# Designing a helical minibinder against papillomavirus E6

The site on papillomavirus protein E6 poses a problem of mixed chemistry: nonpolar leucine, isoleucine and phenylalanine side chains lie among serines and charged residues. A binder must cover the oily surfaces without leaving polar groups cut off from both water and a partner. All structures and binding effects described here are inferred by computation, not observed in experiments.

Target sequence: MYLTEQIMDRPKPRTVKELADTLVIPLIDLLIPCKFCNRFLSYFELLNFDHKCLQLIWTEEDLVYGLCSSCAYASAQLEFTHFFQFAVVGKDIETVEGTAIGNICIRCRYCFKLLDLVEKLATCYKFEQFYKVRNSWKGLCRHCGSVE

Starting binder sequence: QEEDEAEFFDMLLGEEAEDDPELQELFRKHLRRFFRRLARQARRDDEDEERRRNKLMKLYRRLFFNRRAQ

Backbone model:
């Protein structure tokens, strides 16, 4: 049984779980700075990073970065405020995109979580809106929606 | 050199870069203004805390990332 040196040529991890597994350390010991503020992501921010379906970024110098909750919220507000295009009510998003809502990528307007199908359908059931912002779709995830 | 903040933002979301160059440039300008404001606010942080973070990250990289050196 041989350990292969091909591990050195593997693509760099894009999720927190993959990175922790590659480094063989528990999640709580993982130090990932935010790309925008350089503070380390907290344990809960690390857990939620993969749940939001965000991707780690790697610089040419092999430095890894993520996105903290504060910078996510602030940049989401910046994007919404300055790049809002239009809104549609619920299922009308399918008409605009010409496809079923399950095939439409929608992120939360506050935290950037990629909405799952249940969250998309809940928006439709409540007759709430989806927003087109900087050529991408935004909606409301269950967590940010429950703060109302 | 000069970073492309808009590209990093799109990469964090797992999205392809915006095809409209005028829209992308406008977004880049807003992001740069925001991050310069954030950097000014960060200077109000304790200088010792920032120095400790940088030292810790340097040690962390040596222990865990340099295993792949060569």
């Amino acid at each position: 049984m041989y350990l292969t040196e091909q591990i050195m040529d593997r693509p760099k991890p894009r999720t927190v779980k993959e990175l922790a597994d590659t480094l063989v350390i528990p999640l709580i010991d993982l130090l990932i700075p935010c790309k925008f503020c350089n503070r380390f992501l907290s344990y809960f921010e690390l857990l939620n990073f993969d749940h939001k379906c965000l991707q780690l970024i790697w610089t040419e110098e092999d430095l890894v970065y993520g996105l903290c909750s504060s910078c996510a919220y602030a940049s989401a507000q910046l994007e919404f405020t300055h790049f809002f295009q239009f809104a549609v009510v619920g299922k009308d998003i399918e008409t605009v995109e010409g496809t079923a809502i399950g095939n439409i990528c929608i992120r939360c307007r506050y935290c950037f979580k990629l909405l799952d199908l249940v969250e998309k359908l809940a928006t439709c059931y409540k007759f709430e809106q989806f927003y087109k912002v900087r050529n991408s779709w935004k909606g409301l995830c269950r967590h940010c929606g429950s703060v109302e | 050199q000069e970073e492309d903040e808009a590209e990093f933002f799109d990469m964090l979301l797992g999205e392809e870069a915006e095809d409209d160059p005028e829209l992308q440039e406008l977004f880049r300008k807003h992001l740069r203004r925001f991050f310069r404001r954030l950097a000014r606010q960060a200077r109000r942080d304790d200088e010792d805390e920032e120095r400790r973070r940088n030292k810790l990250m340097k040690l962390y990289r040596r222990l865990f990332f340099n295993r792949r050196a060569q």

The binder has 70 residues and three helices. Helix 1 lies against target Phe36, Ile57 and Phe112, helix 2 follows the target helix bearing Leu78 and Phe83, and helix 3 covers target Leu31, Pro33 and Phe40. Each variant is built from and compared with the reference, the best design so far.

## p.Arg53Met and p.Phe65Ile

With methionine at 53 and isoleucine at 65, both in helix 3, predicted binding is weaker. Met53 keeps arginine's contact with target Phe40 but loses Arg39. Ile65 gives up the ring's packing against target Leu23 and only grazes Ile7. Either loss could matter, and the starting design remains the reference.

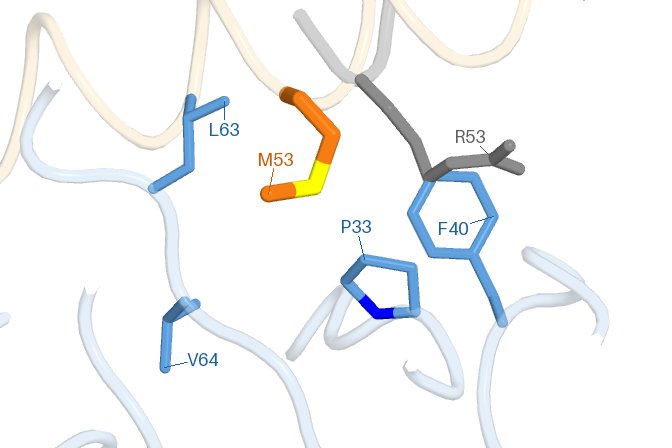
The p.Arg53Met change, with the old side chain overlaid in gray, the new in orange, and target Pro33, Phe40, Leu63 and Val64 in blue. Dashes in these pictures mark polar contacts in a single prediction; the description keeps to bonds found in a majority of the models.

## p.Asp10Glu and p.Leu13Ala

Glutamate at 10 and alanine at 13, in helix 1, have a strongly negative predicted effect and are dropped. In the reference, Asp10 forms a salt bridge with target Arg134, while Leu13 rests against target Arg107 and Phe112 and hydrogen-bonds to Arg107 through its backbone. Lengthening the acid or shortening the leucine could disturb this arrangement, but the variant cannot be placed reliably.

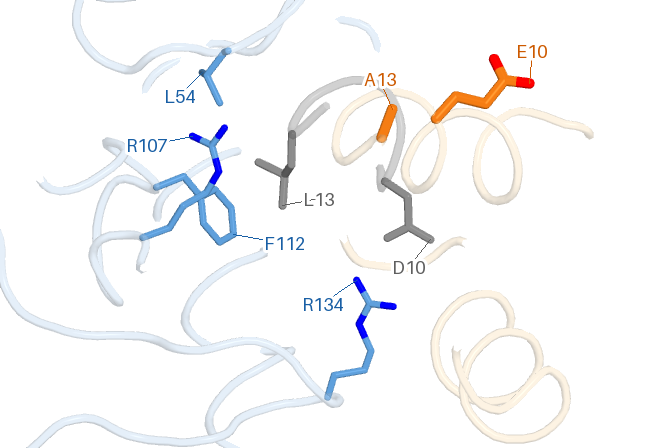
The p.Asp10Glu and p.Leu13Ala changes on the earlier pose, near target Leu54, Arg107, Phe112 and Arg134.

## p.Phe27Pro and p.Arg53Ser

Predicted binding is far weaker with proline at 27 and serine at 53, so the reference stands. Binder Phe27 normally meets target Leu78, Phe83 and Arg134. Proline removes that ring and may distort helix 2, while serine shortens the reach toward target Phe40. With no dependable model of the complex, both explanations are tentative.

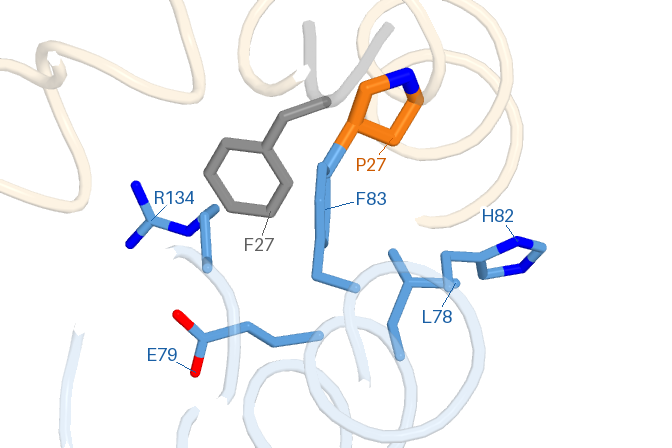
The p.Phe27Pro change beside target Leu78, Phe83 and Arg134.

## p.Phe34Met and p.Met57Leu

With methionine at 34 and leucine at 57, predicted binding is stronger. In helix 2, Met34 keeps target Ala74 and Leu78 and adds Ser75, perhaps because a flexible chain follows this surface better than a ring. In helix 3, Leu57 retains target Pro33 but loses Leu31 and Phe40. Binder Glu15 also gains a salt bridge to target Arg107. Neither change can take sole credit, and both enter the reference.

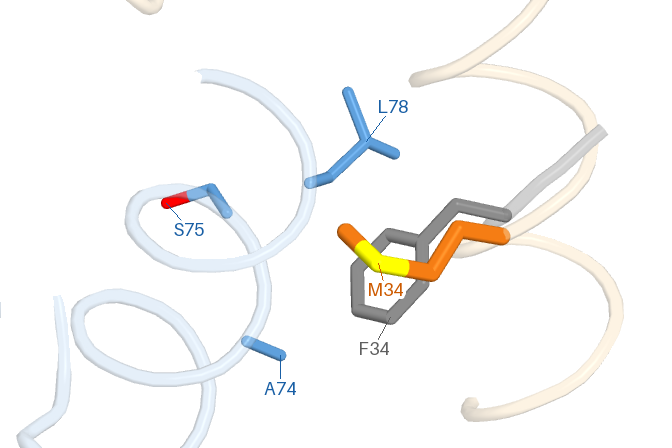
The p.Phe34Met change beside target Ala74, Ser75 and Leu78.

## p.Arg53Leu

Leucine alone at 53 has a negative predicted effect and is not kept. Both side chains touch target Phe40, so that contact does not explain the result. Elsewhere, binder Tyr60 loses its packing against target Leu31, which may outweigh a new salt bridge from binder Asp46 to target Arg39.

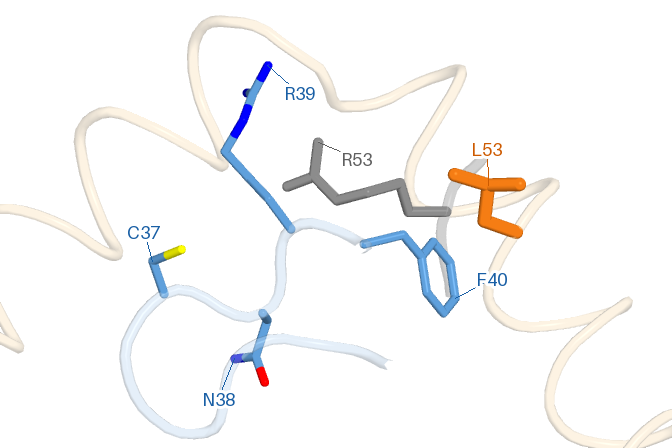
The p.Arg53Leu change near target Asn38, Arg39 and Phe40.

## p.Phe27Met and p.Leu31His

Placing methionine at 27 and histidine at 31 in helix 2 makes predicted binding much weaker. No reliable binding geometry emerges, and both are discarded. Methionine may fail to replace a ring that spans target Leu78, Glu79, Phe83 and Arg134. Alternatively, polar histidine may fit poorly where binder Leu31 brushes target Ser75 and Leu78.

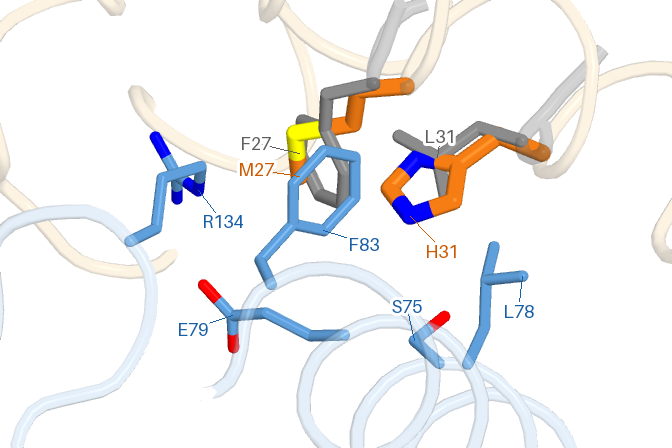
The p.Phe27Met and p.Leu31His changes near target Ser75, Leu78, Phe83 and Arg134.

## p.Phe9Tyr and p.Arg53Pro

The predicted effect of tyrosine at 9 with proline at 53 is negative. In helix 1, Tyr9 keeps target Ser75 and Phe112 and adds a hydrogen bond to Glu79. Pro53 still touches target Phe40 but may strain helix 3, and binder Glu15 loses its salt bridge. The added hydrogen bond is not enough, and the reference stays.

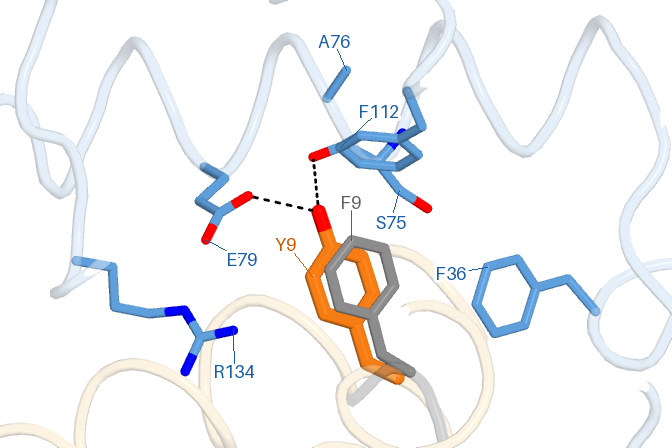
The p.Phe9Tyr change near target Ser75, Glu79 and Phe112.

## p.Leu13Gly

Glycine at 13 leaves predicted binding far weaker, with no trustworthy placement on the target. Glycine could still offer a backbone hydrogen bond, but it has no side chain to cover target Arg107 and Phe112, and it tends to loosen helices. Lost nonpolar bulk would also fit the earlier alanine variant. Leu13 stays.

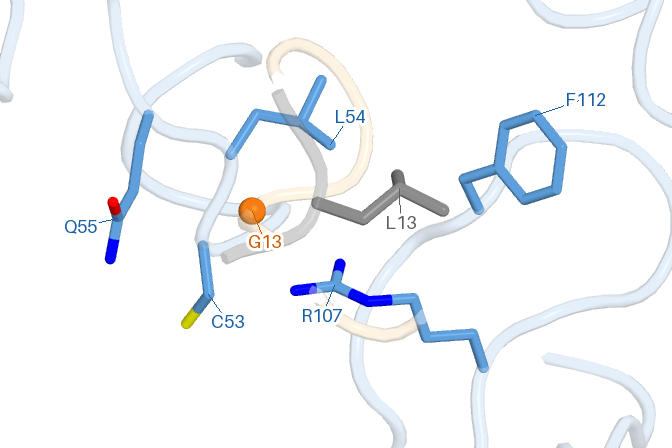
The p.Leu13Gly change on the earlier pose, near target Leu54, Arg107 and Phe112.

## p.Leu38Met and p.Arg53Leu

Methionine at 38 with leucine at 53 gives weaker predicted binding, and neither is retained. In helix 2, Leu38 only skims target Ala74, whereas Met38 lies against target Ser70, Cys71 and Ala74. Leu53 again keeps target Phe40. Since p.Arg53Leu is unfavorable alone, we learn only that the extra packing fails to rescue it.

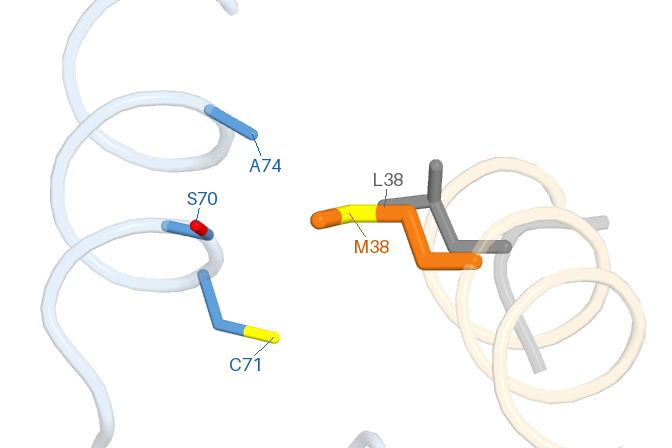
The p.Leu38Met change beside target Ser70, Cys71 and Ala74.

## p.Phe9Leu

Leucine at 9 leaves predicted binding essentially unchanged. The smaller side chain keeps target Phe112 and loses Ser75. Nearby, binder Phe8 gains target Tyr65, and binder Leu12 trades target Phe36 for Phe49 and Leu54. These adjustments may cancel out. The reference keeps Phe9.

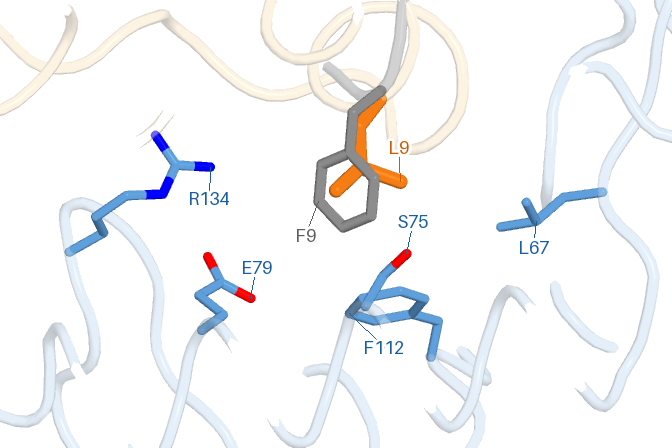
The p.Phe9Leu change near target Leu67, Ser75 and Phe112.

## p.Leu26Met and p.Leu38Gly

Methionine at 26 and glycine at 38 have a large negative predicted effect and are set aside. Met26 touches target Phe83 as leucine does, Gly38 makes no lasting contact, and binder Leu12 loses target Leu67. Such modest differences hardly explain the size of the drop, though glycine may destabilize helix 2.

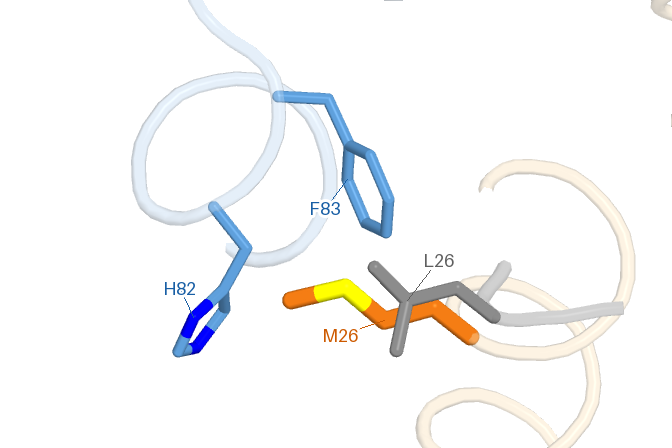
The p.Leu26Met change beside target His82 and Phe83.

## p.Phe8Leu and p.Phe65Thr

With leucine at 8 and threonine at 65, the predicted effect is roughly neutral, and the reference holds. Leu8 preserves helix 1's contacts with target Lys35 and Ile57 and adds Phe36. Thr65 loses the ring's contact with target Trp58. Either both rings are dispensable here or a gain offsets a loss.

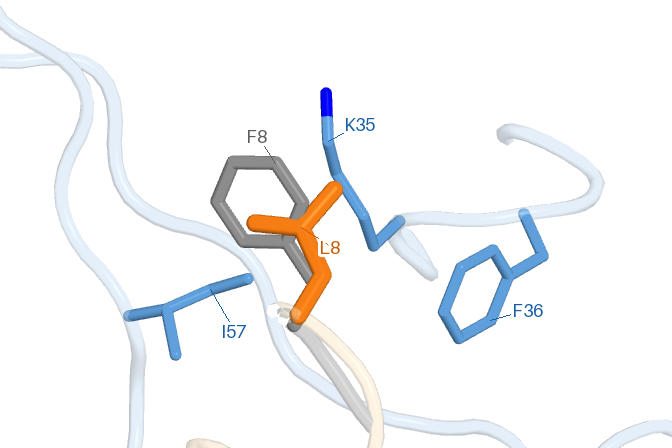
The p.Phe8Leu change near target Lys35, Phe36 and Ile57.

## p.Met34Ala and p.Asn66Gly

Predicted binding weakens with alanine at 34 and glycine at 66. Ala34 scarcely reaches target Leu78 and loses Ala74 and Ser75, and the binder shifts. In helix 3, Gly66 loses a faint contact with target Thr4. Reduced packing at 34 is a plausible cause, although glycine may contribute. Neither change is kept.

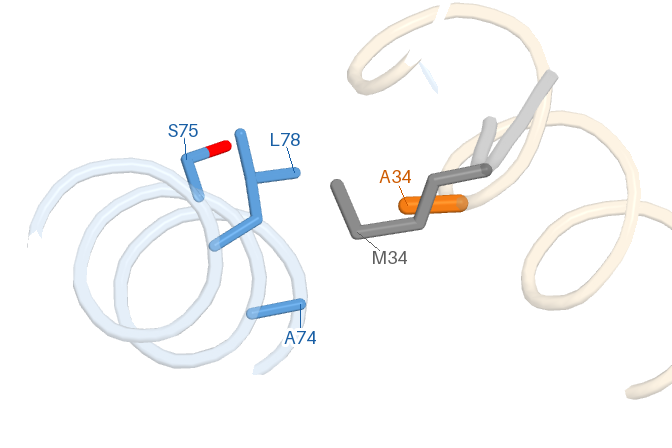
The p.Met34Ala change beside target Ala74, Ser75 and Leu78.

## p.Phe9Leu and p.Leu57Tyr

Leucine at 9 with tyrosine at 57 has a positive predicted effect. Leu9 again keeps target Phe112 and loses Ser75. Where Leu57 reaches only target Pro33, Tyr57 also covers target Leu31 and Phe40. Because p.Phe9Leu alone is neutral, the gain probably comes from laying a broad ring over this nonpolar patch. Both changes join the reference.

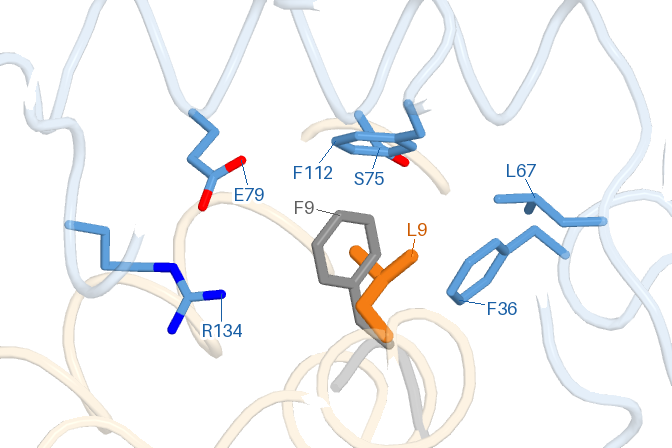
The p.Phe9Leu change near target Phe36, Ser75 and Phe112.

## p.Leu38Arg

Arginine at 38 makes predicted binding stronger and is carried forward. Leucine's marginal contact with target Ala74 gives way to a hydrogen bond with target Ser70, and binder Arg53 gains contact with target Asn38. A long hydrogen-bond donor appears to suit this position, with a serine hydroxyl within reach.

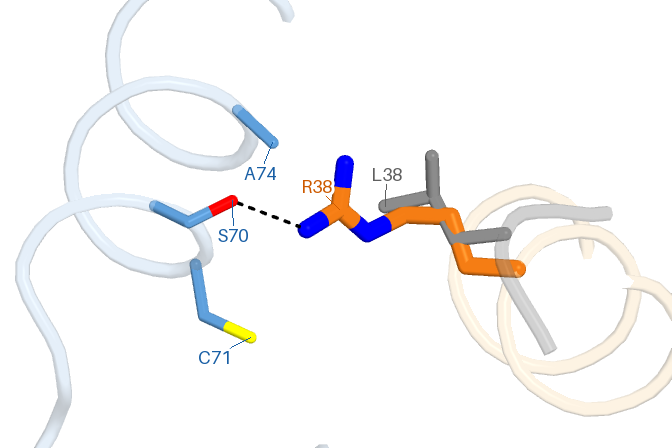
The p.Leu38Arg change beside target Ser70, Cys71 and Ala74.

## p.Phe8Tyr and p.Phe35Arg

For tyrosine at 8 with arginine at 35, predicted binding is much weaker, and the reference stays. Tyr8 keeps target Lys35, Phe36 and Ile57 but loses Tyr65. In helix 2, Arg35 keeps target Phe36 but loses Cys71, while binder Phe27 and Met34 lose target Arg134 and Leu78, respectively. Burying a hydroxyl or a charge near target Phe36 may be costly, but the two effects cannot be separated.

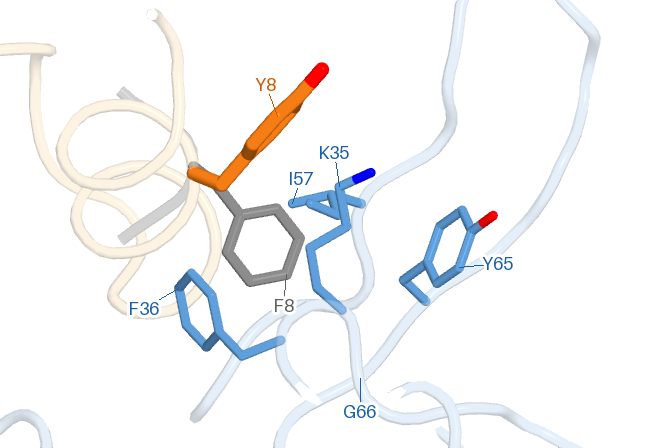
The p.Phe8Tyr change near target Lys35, Phe36, Ile57 and Tyr65.

## The resulting design and what E6 asks of a binder

The best design carries p.Phe9Leu, p.Phe34Met, p.Leu38Arg and p.Met57Tyr relative to the start. Its predicted binding is far stronger, and its interface is modelled with confidence.

Final sequence: QEEDEAEFLDMLLGEEAEDDPELQELFRKHLRRMFRRRARQARRDDEDEERRRNKLYKLYRRLFFNRRAQ

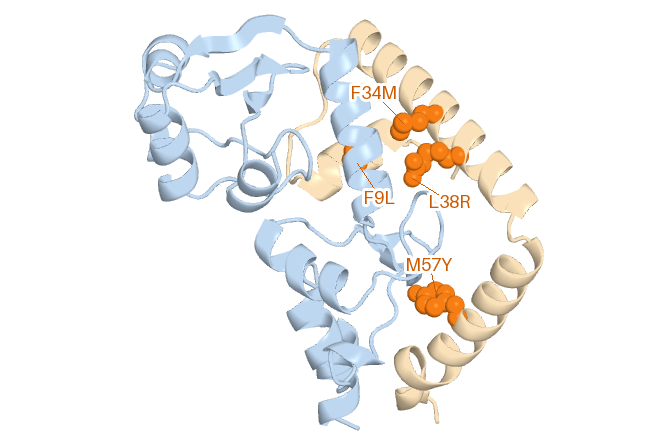
The whole final complex, with the target pale blue, the binder pale orange and side chains that differ from the start as orange spheres.

The predictions favor a nonpolar face supported by well-placed polar groups. In helix 1, binder Phe8 and Leu12 supply packing and Asp10 pairs with target Arg134, while Leu13, against target Arg107 and Phe112, is the clearest requirement. Positions 8 and 9 appear to accept either phenylalanine or leucine.

In helix 2, the favored design has phenylalanines at 27 and 35 and methionine at 34, though that evidence comes from paired changes, plus arginine at 38 to reach target Ser70. In helix 3, the predictions favor arginine at 53 and a broad aromatic side chain at 57, over target Leu31, Pro33 and Phe40. They argue against trimming position 13 and, less directly, against glycine or proline within the helices and new polar groups at 8 and 35, beside target Phe36.